# Shaping a minibinder against a DUF3224 protein

The target was a DUF3224 domain-containing protein from Pseudonocardiaceae: MIAGMSTTTGRFDLTRWDEDTYHDEHGVRLVAVSVAKAFEGGISGTSTARLLQALAKEGAAAYVGIEHVSAAVDGRSGTFVLQHCAVASDTGRQLTVEVVPNSGSGQLAGISGELTITVSPEGEHTYSFTYELG

The starting design was a 91-residue minibinder: MGMEEVSALRLAMEMVDYAEDGETKKFFKDAEELPKTAEEKVFNKKLKELKENVEKYRKYVEKGELEEGAEEIVEFLYKFKRAVVINLLGI

Predicted starting complex, target first:
């Protein structure tokens, strides 16, 4: 039973994507990416993120990221930070996006939770955000 | 499903290198290995567009306009790589 947890959904657009490749040798490319998003739905607002990507041989890839969100979540306004960790290869993929402890502010003070992201065949980003306010 | 995206990413990165180095035979060999599009695949539009641009690049090569052709296809391959990475990693 998920007592105290809330789930909200929506979509986002990527509104900025600036790449800076800072290593490209031996079949490995490392890229710093500056990202901005516009959220609609249960999360309504914007975010910015800094990602570090590794593009490796045989199509393997990974990234880590820190995202600062300024938004209303189900009508409560504030800010919080998401941490991203992902890896993909021919054996599978894994993505985690979690609220950084104690990063919430305003009406979102005490927020914890995790975000899942789905990209549709048409390229649309949708999310499901499961969270608590402590 | 992620296997097609992984394969496409590998090929795109190799094709960038081949185009930049003027290795046109190797470029087109990799292009033949691009995943077959099934209409329900996640990035079929992007993949179809890439294949169209490969044919445009082939025309440049046939005309002996290698440098201009390489510049165009490399620019498009980086855009394709971005789309694949976003989809593959769930960004």
């Amino acid at each position: 039973m998920i007592a105290g947890m809330s789930t909200t959904t929506g979509r986002f657009d990527l509104t900025r994507w600036d790449e800076d490749t800072y290593h490209d040798e031996h079949g490995v490319r490392l890229v710093a990416v500056s990202v901005a998003k516009a959220f609609e739905g249960g999360i309504s607002g914007t975010s910015t993120a800094r990602l570090l990507q590794a593009l490796a041989k045989e199509g393997a890839a990974a990234y880590v990221g820190i995202e600062h969100v300024s938004a209303a979540v189900d009508g409560r306004s504030g800010t919080f930070v998401l941490q991203h960790c992902a890896v993909a290869s021919d054996t599978g993929r894994q993505l985690t996006v979690e609220v950084v402890p104690n990063s919430g502010s305003g009406q979102l003070a005490g927020i914890s939770g995790e975000l899942t992201i789905t990209v549709s065949p048409e390229g649309e980003h949708t999310y499901s955000f499961t969270y608590e306010l402590g | 499903m992620g296997m097609e995206e992984v394969s496409a990413l590998r090929l795109a990165m190799e094709m960038v290198d081949y185009a930049e180095d003027g290795e046109t035979k190797k470029f087109f060999k990799d292009a033949e290995e691009l995943p077959k599009t099934a209409e329900e695949k996640v990035f079929n539009k992007k993949l179809k567009e890439l294949k169209e641009n490969v044919e445009k690049y082939r025309k440049y090569v046939e005309k002996g306009e290698l440098e201009e052709g390489a510049e165009e296809i490399v620019e498009f391959l980086y855009k394709f790589k971005r789309a694949v990475v976003i989809n593959l990693l769930g960004i």

The site lay mostly on the target's strands. Binder helix 4 covered a hydrophobic surface including target Trp17, Leu55 and Tyr63, while helix 1 reached a more polar region around target Arg29, Glu58 and Arg93. All structures, gains, losses and neutral effects described here were computational estimates, not measurements.

Each mutant carried substitutions in the binder and was compared with its parent sequence, the best design up to that point.

## Helix 4 and the hydrophobic surface

Arg82Lys/Leu89Lys replaced an arginine resting on target Trp17 and a leucine nestled among target Ala61, Ala62, Tyr63, Ala86 and Val87. Introducing the pair brought a large decline in predicted binding. The mutant could not be placed reliably. Burying a charge at position 89 was a plausible cause, though neither substitution was tested alone.

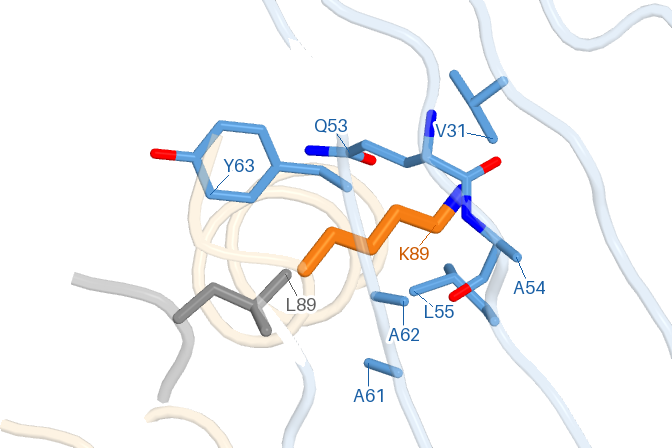
Leu89Lys laid onto the parent's pose near target Ala61 and Tyr63, with the old side chain gray, the new one orange and target residues blue. Throughout, dashed lines are the polar contacts of just the one model drawn; the text follows the consensus of the predictions, so the two can differ.

In Lys26Glu/Lys41Leu/Ile86Arg/Gly90Pro, both lysines had lacked steady partners, Ile86 had lain against target Leu14 and Trp17, and Gly90 had grazed target Tyr63, Leu95 and Ile117. The computed verdict was a probable loss in affinity. No dependable pose emerged, perhaps because arginine suited the nonpolar patch poorly.

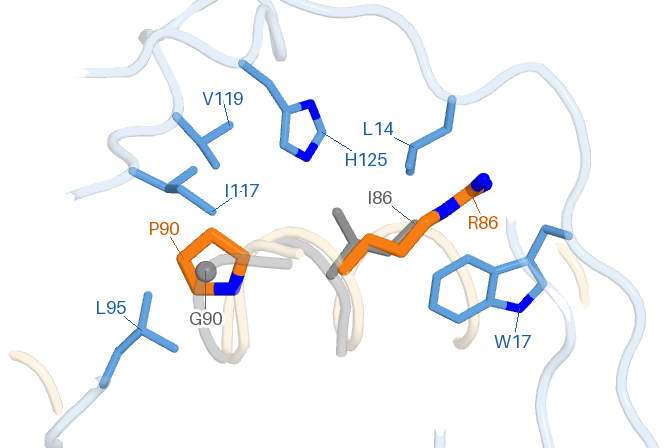
Ile86Arg and Gly90Pro with target Leu14, Trp17 and Leu95.

Arg82Met changed only the arginine lying on target Trp17. Computed against the parent sequence, the outcome was negative for binding, and the pose was uncertain. Arginine's flat, charged tip can stack on an aromatic ring, which neither methionine nor the earlier lysine may have matched.

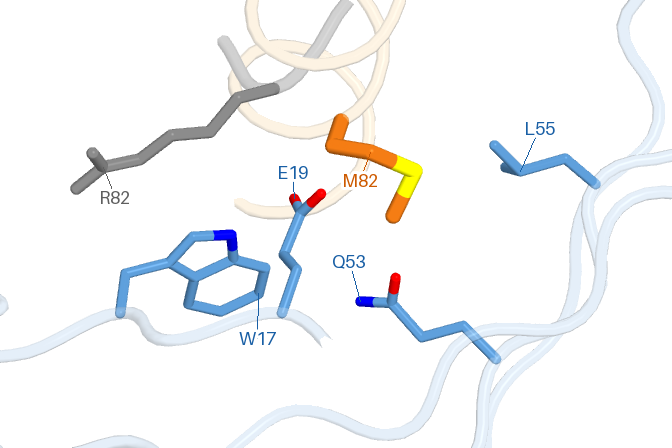
Arg82Met beside target Trp17 and Glu19.

## The rim and the central contacts

Leu9Met altered a helix 1 residue that brushed target Gly59 and Ala61. With it, the binder was predicted to grip worse. The mutant had no trustworthy placement, and the leucine's light contacts did not explain the loss.

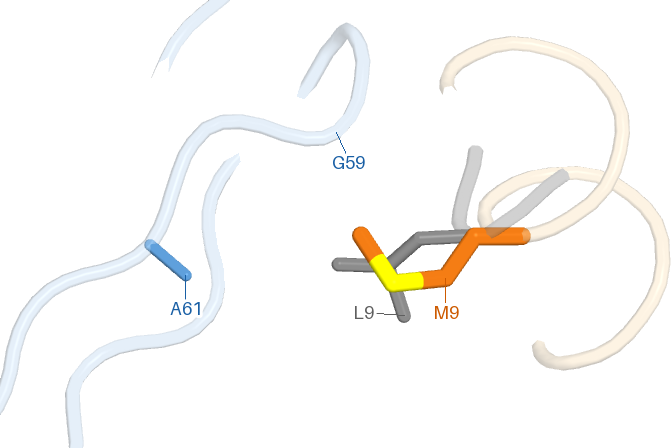
Leu9Met near target Gly59 and Ala61.

Ala83His enlarged a helix 4 residue with no steady target partner. Introducing it improved predicted binding, and this mutant became the parent sequence. His83 just reached target Pro121, while binder Ile86 lost contact with target Leu14. The ring may have usefully extended the interface toward the target's loop, although the contact was slight.

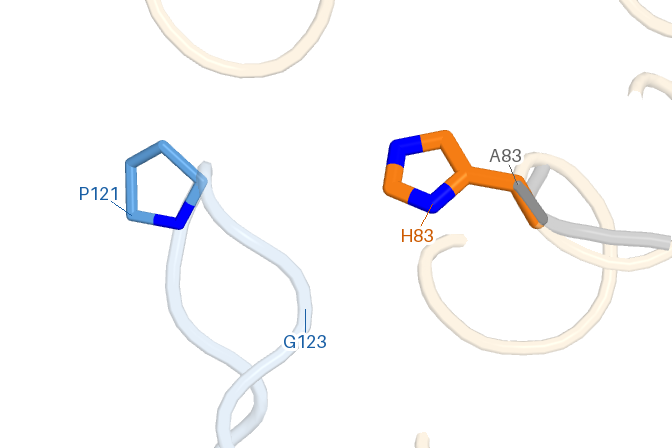
Ala83His near target Pro121 and Gly123.

Gly2Leu added a side chain at the start of helix 1, where glycine had made no lasting contact. The estimate was probably no real difference in affinity, and the parent sequence stayed. Leu2 settled against target Ser89, Gly92 and Arg93, a reminder that added contact need not bring a predicted gain.

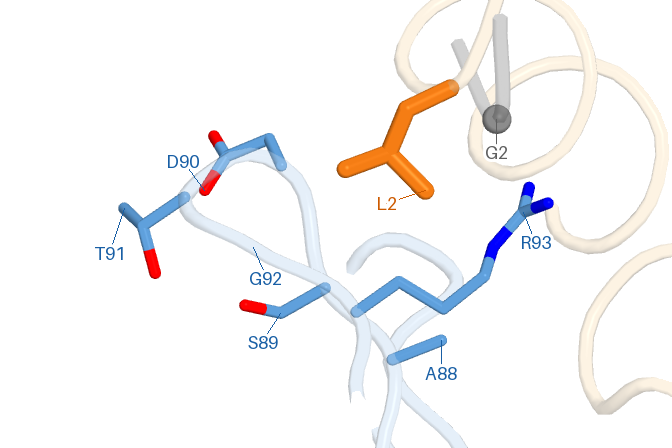
Gly2Leu beside target Ser89, Gly92 and Arg93.

Leu9Lys/Lys81Thr/Ile86Val/Leu89Phe changed both contacting helices. Leu9 had met target Gly59, and Lys81 had formed a salt bridge with target Glu19 while touching target Leu55. Ile86 had covered target Trp17 and Val119, and Leu89 had filled the alanine-lined pocket. Computed against the parent sequence, the result was strongly negative, with no reliable pose. Phenylalanine may have crowded the pocket, but the blame could not be apportioned.

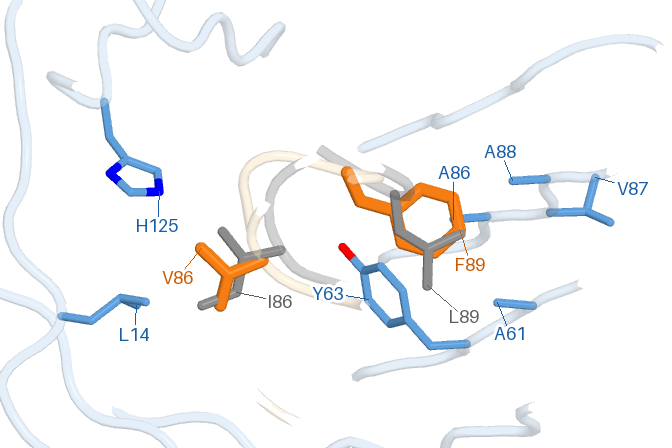
Leu89Phe and Ile86Val with target Leu14, Tyr63 and Ala86.

Gly2Leu/Glu5Gln/Lys41Leu/Lys81Ile also replaced the lysine paired with target Glu19. Gly2 and Glu5 had no steady partners in the parent sequence, and Lys41 skimmed target Pro121. With these substitutions, the binder was predicted to grip better, and all four were carried forward. Leu2 met target Gly92, and Ile81 lightly touched target Leu55. Binder Val6, Tyr78 and Ile86 gained contacts with target Asp90, Arg29 and Leu14, respectively. The salt bridge appeared dispensable here, though no single substitution could claim the gain.

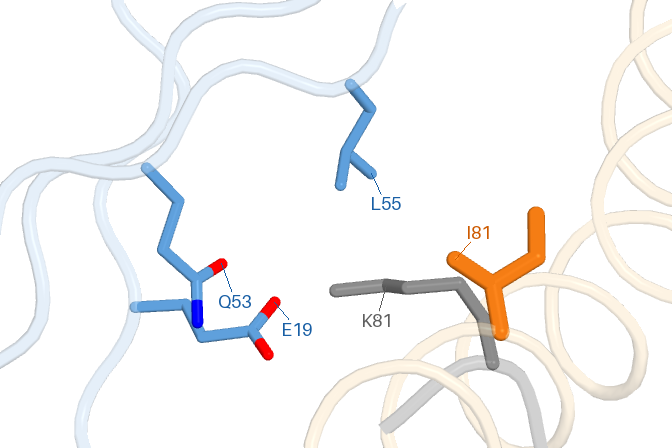
Lys81Ile near target Glu19, Gln53 and Leu55.

## Helix 1 and the flanking loops

Val6Tyr replaced a compact residue tucked against target Gly59, Ser89 and Asp90. Introducing it produced a steep decline in predicted binding. Tyr6 kept the latter two contacts but lost the glycine, while binder Leu2 and Leu88 lost their packing on target Gly92 and Ala88. The bulky ring probably pushed its neighbours off the surface.

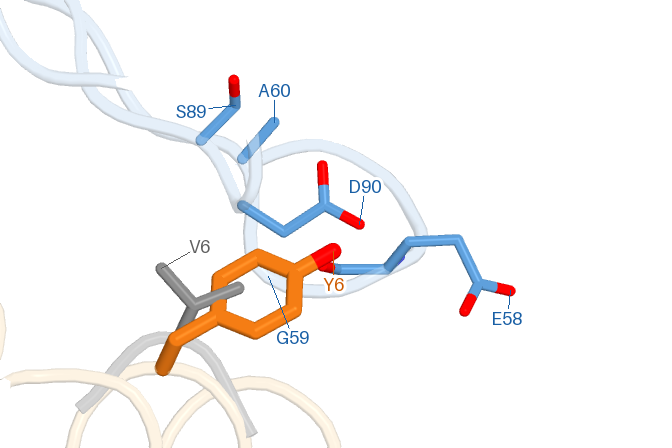
Val6Tyr with target Gly59, Ser89 and Asp90.

In Leu2Glu/Met13Tyr/Val16Trp/Tyr78Gln, Leu2 had rested on target Gly92. The other three had touched target Arg29, Val16 only faintly, and Met13 also met target Leu55. The prediction read as a large loss in affinity. Glu2 formed a salt bridge with target Arg93, Tyr13 hydrogen-bonded to the backbone of target Gly27 and Val28, and both new rings leaned on target Arg29. However, Gln78 had no steady partner, and binder Glu14 approached the like-charged target Glu58. Those costs may have outweighed the new bonds.

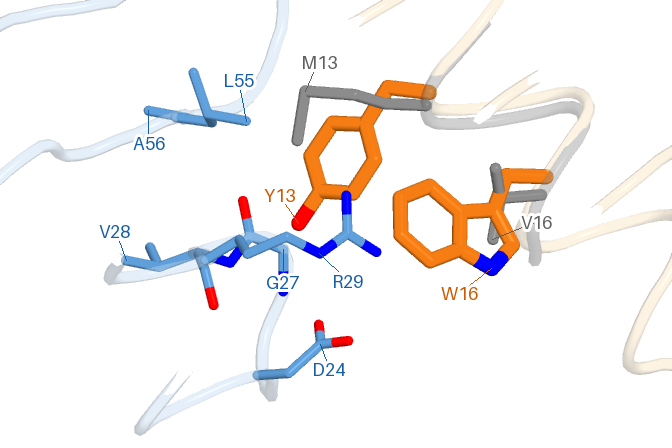
Met13Tyr and Val16Trp near target Gly27, Val28 and Arg29.

Val42Gly/Tyr78Asn shrank a loop residue lying on target Glu122 and a helix 4 residue lying on target Arg29. Computed against the parent sequence, the outcome was strongly positive for binding, and both were kept. Asn78 hydrogen-bonded to target Arg29, while Gly42 only grazed the target. Binder Phe43 now pressed on target Pro121, and binder His83 hydrogen-bonded to that proline's backbone, although packing on target Leu14 and Leu51 was lost. A closer fit between the loops, the asparagine's bond, or both could have been responsible.

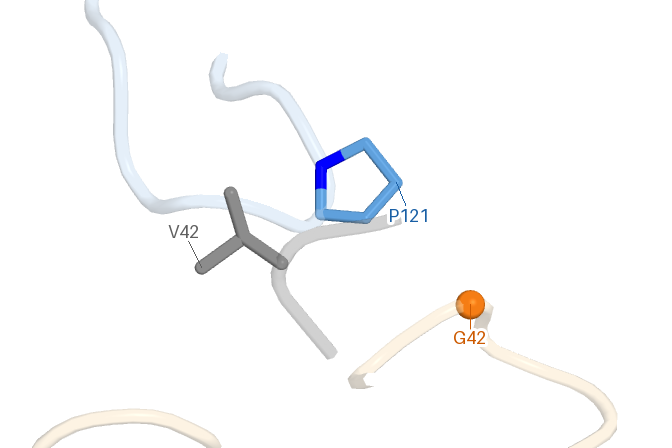
Val42Gly near target Pro121, with the old binder laid onto the new pose.

Met3Lys/Val6Leu/Leu9Tyr/Met13Asp reworked helix 1. Met3 had no steady partner, Val6 and Leu9 shared target Gly59, and Met13 spanned target Arg29 and Leu55. Introducing the set caused a sharp decline in modelled binding. Asp13 formed salt bridges with target Arg29 and Lys57, but binder Asn78 lost its hydrogen bond. Leu6 left target Ser89 and Asp90, Tyr9 moved to target Leu55, and binder Arg10 left target Glu58, suggesting an unfavourable shift of the helix.

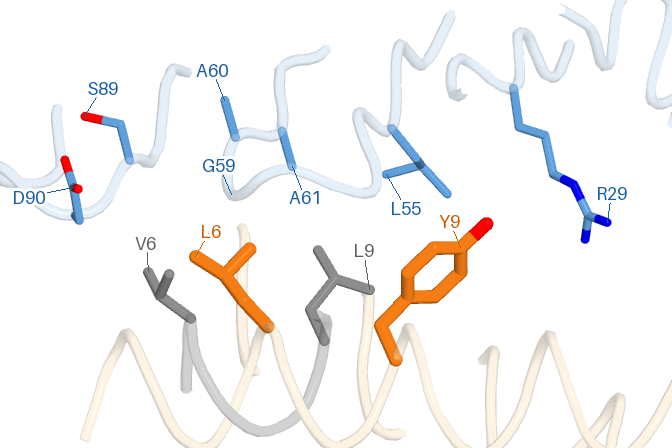
Val6Leu and Leu9Tyr with target Leu55, Gly59 and Ala60.

Met3Lys was then tested alone, at a position free of steady target contact. The computed reading was probably no real difference in affinity, so it was not kept. Lys3 found no partner either, pointing to the other three substitutions as the source of the preceding loss.

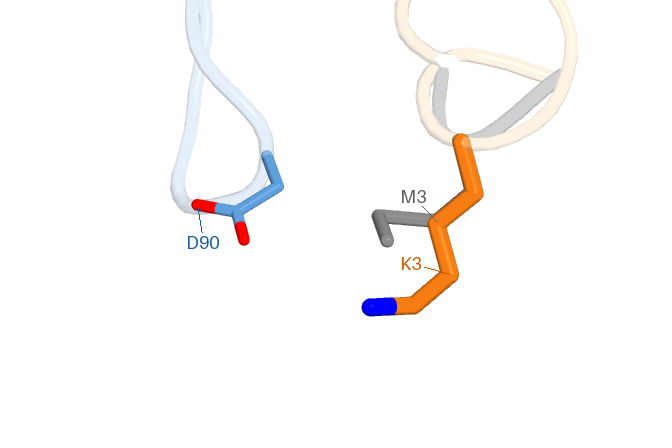
Met3Lys shown with target Asp90.

## The binder's C-terminal region and the target's strands

In Leu9Arg/Arg10Leu/Leu88Ile/Gly90Pro, the first three residues had sat against target Gly59, Glu58 and Ala88, respectively, while Gly90 had skimmed target Tyr63, Leu95, Ile117 and Val119. Computed against the parent sequence, the effect was strongly negative. Arg9 hydrogen-bonded to the backbone of target Gly59, and Pro90 made firmer contacts than glycine had. Yet Leu10 and Ile88 lost their predecessors' packing, binder Leu2, Gln5 and Val6 each lost contact, and binder Asp17 neared target Asp24. Scattered losses and charge repulsion plausibly outweighed the local gains.

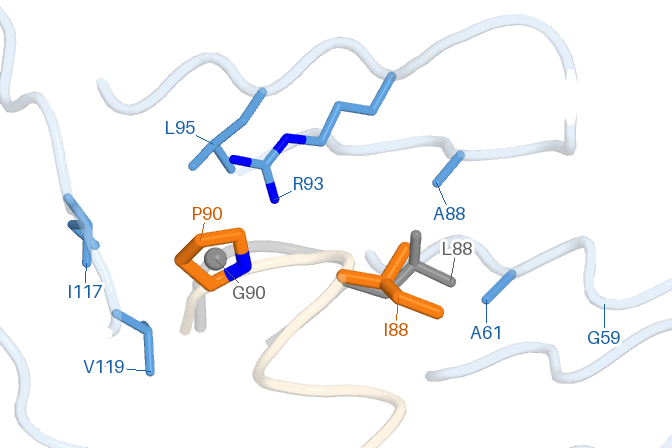
Gly90Pro and Leu88Ile with target Ala88, Leu95 and Ile117.

Gly42Asn/Leu89Met changed the glycine brushing target Pro121 and Glu122 and the leucine in the pocket beside target Tyr63. With this pair, the binder was predicted to grip about the same, and the parent sequence stayed. Asn42 rested on target Pro121, and Met89 kept all of the leucine's partners. Flexible, nonpolar methionine apparently fitted the same space.

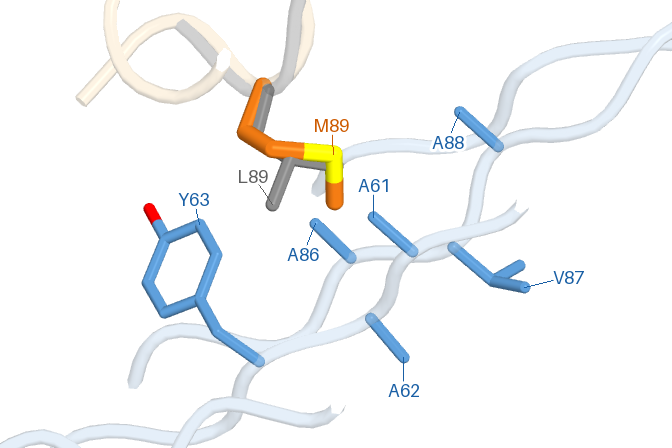
Leu89Met among target Ala61, Tyr63 and Ala86.

Ile81Trp enlarged a residue in light contact with target Arg29 and Leu55. With it, the binder was expected to grip worse, and it was not kept. Trp81 packed more fully against both residues, so the contacts alone did not explain the decline.

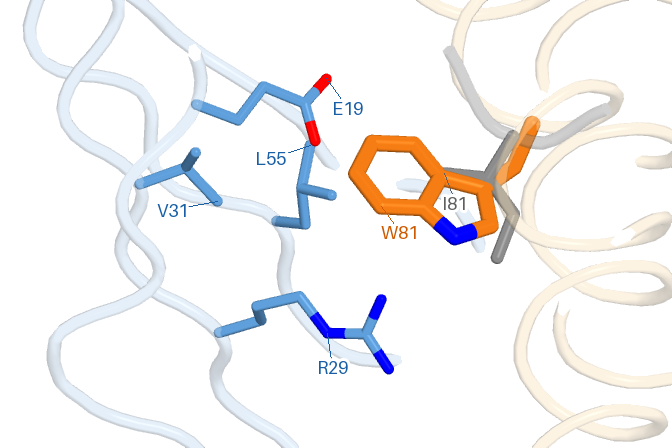
Ile81Trp beside target Arg29 and Leu55.

## The interface as a whole

The best design overall carried Gly2Leu/Glu5Gln/Lys41Leu/Val42Gly/Tyr78Asn/Lys81Ile/Ala83His. It had a confidently modelled interface and ranked far above the start in predicted binding.

Its sequence was: MLMEQVSALRLAMEMVDYAEDGETKKFFKDAEELPKTAEELGFNKKLKELKENVEKYRKYVEKGELEEGAEEIVEFLNKFIRHVVINLLGI

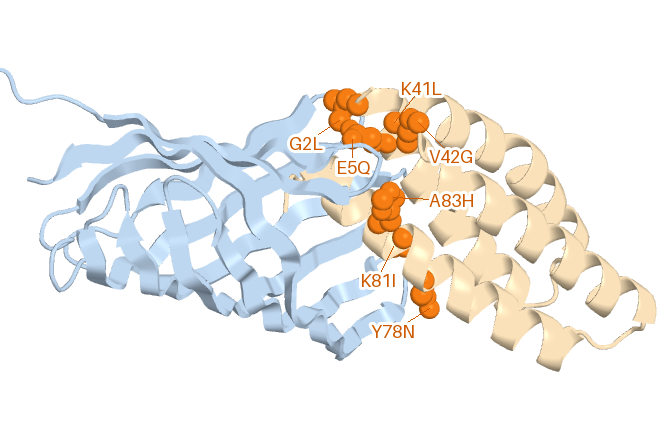
The whole final complex, with the target pale blue, the binder pale orange and side chains that differ from the start as orange spheres.

The predictions favoured a hydrophobic core on binder helix 4: leucine or possibly methionine at 89 in the target's alanine-lined pocket, Leu88 on target Ala88, and Ile86 joining Arg82 and the terminal Ile91 around target Trp17. On helix 1, they favoured keeping compact Val6 and nonpolar Leu9 and Met13. At the rim, they preferred binder His83 and Phe43 against target Pro121, with glycine or perhaps asparagine at 42, and binder Asn78 hydrogen-bonded to target Arg29.

They disfavoured bulky rings at binder positions 6 and 81 and methionine at 9 or 82. On the weaker evidence of combined substitutions, they also disfavoured positive charge at 86 or 89, phenylalanine at 89, proline at 90, and new polar bonds gained at the expense of helix 1's existing fit.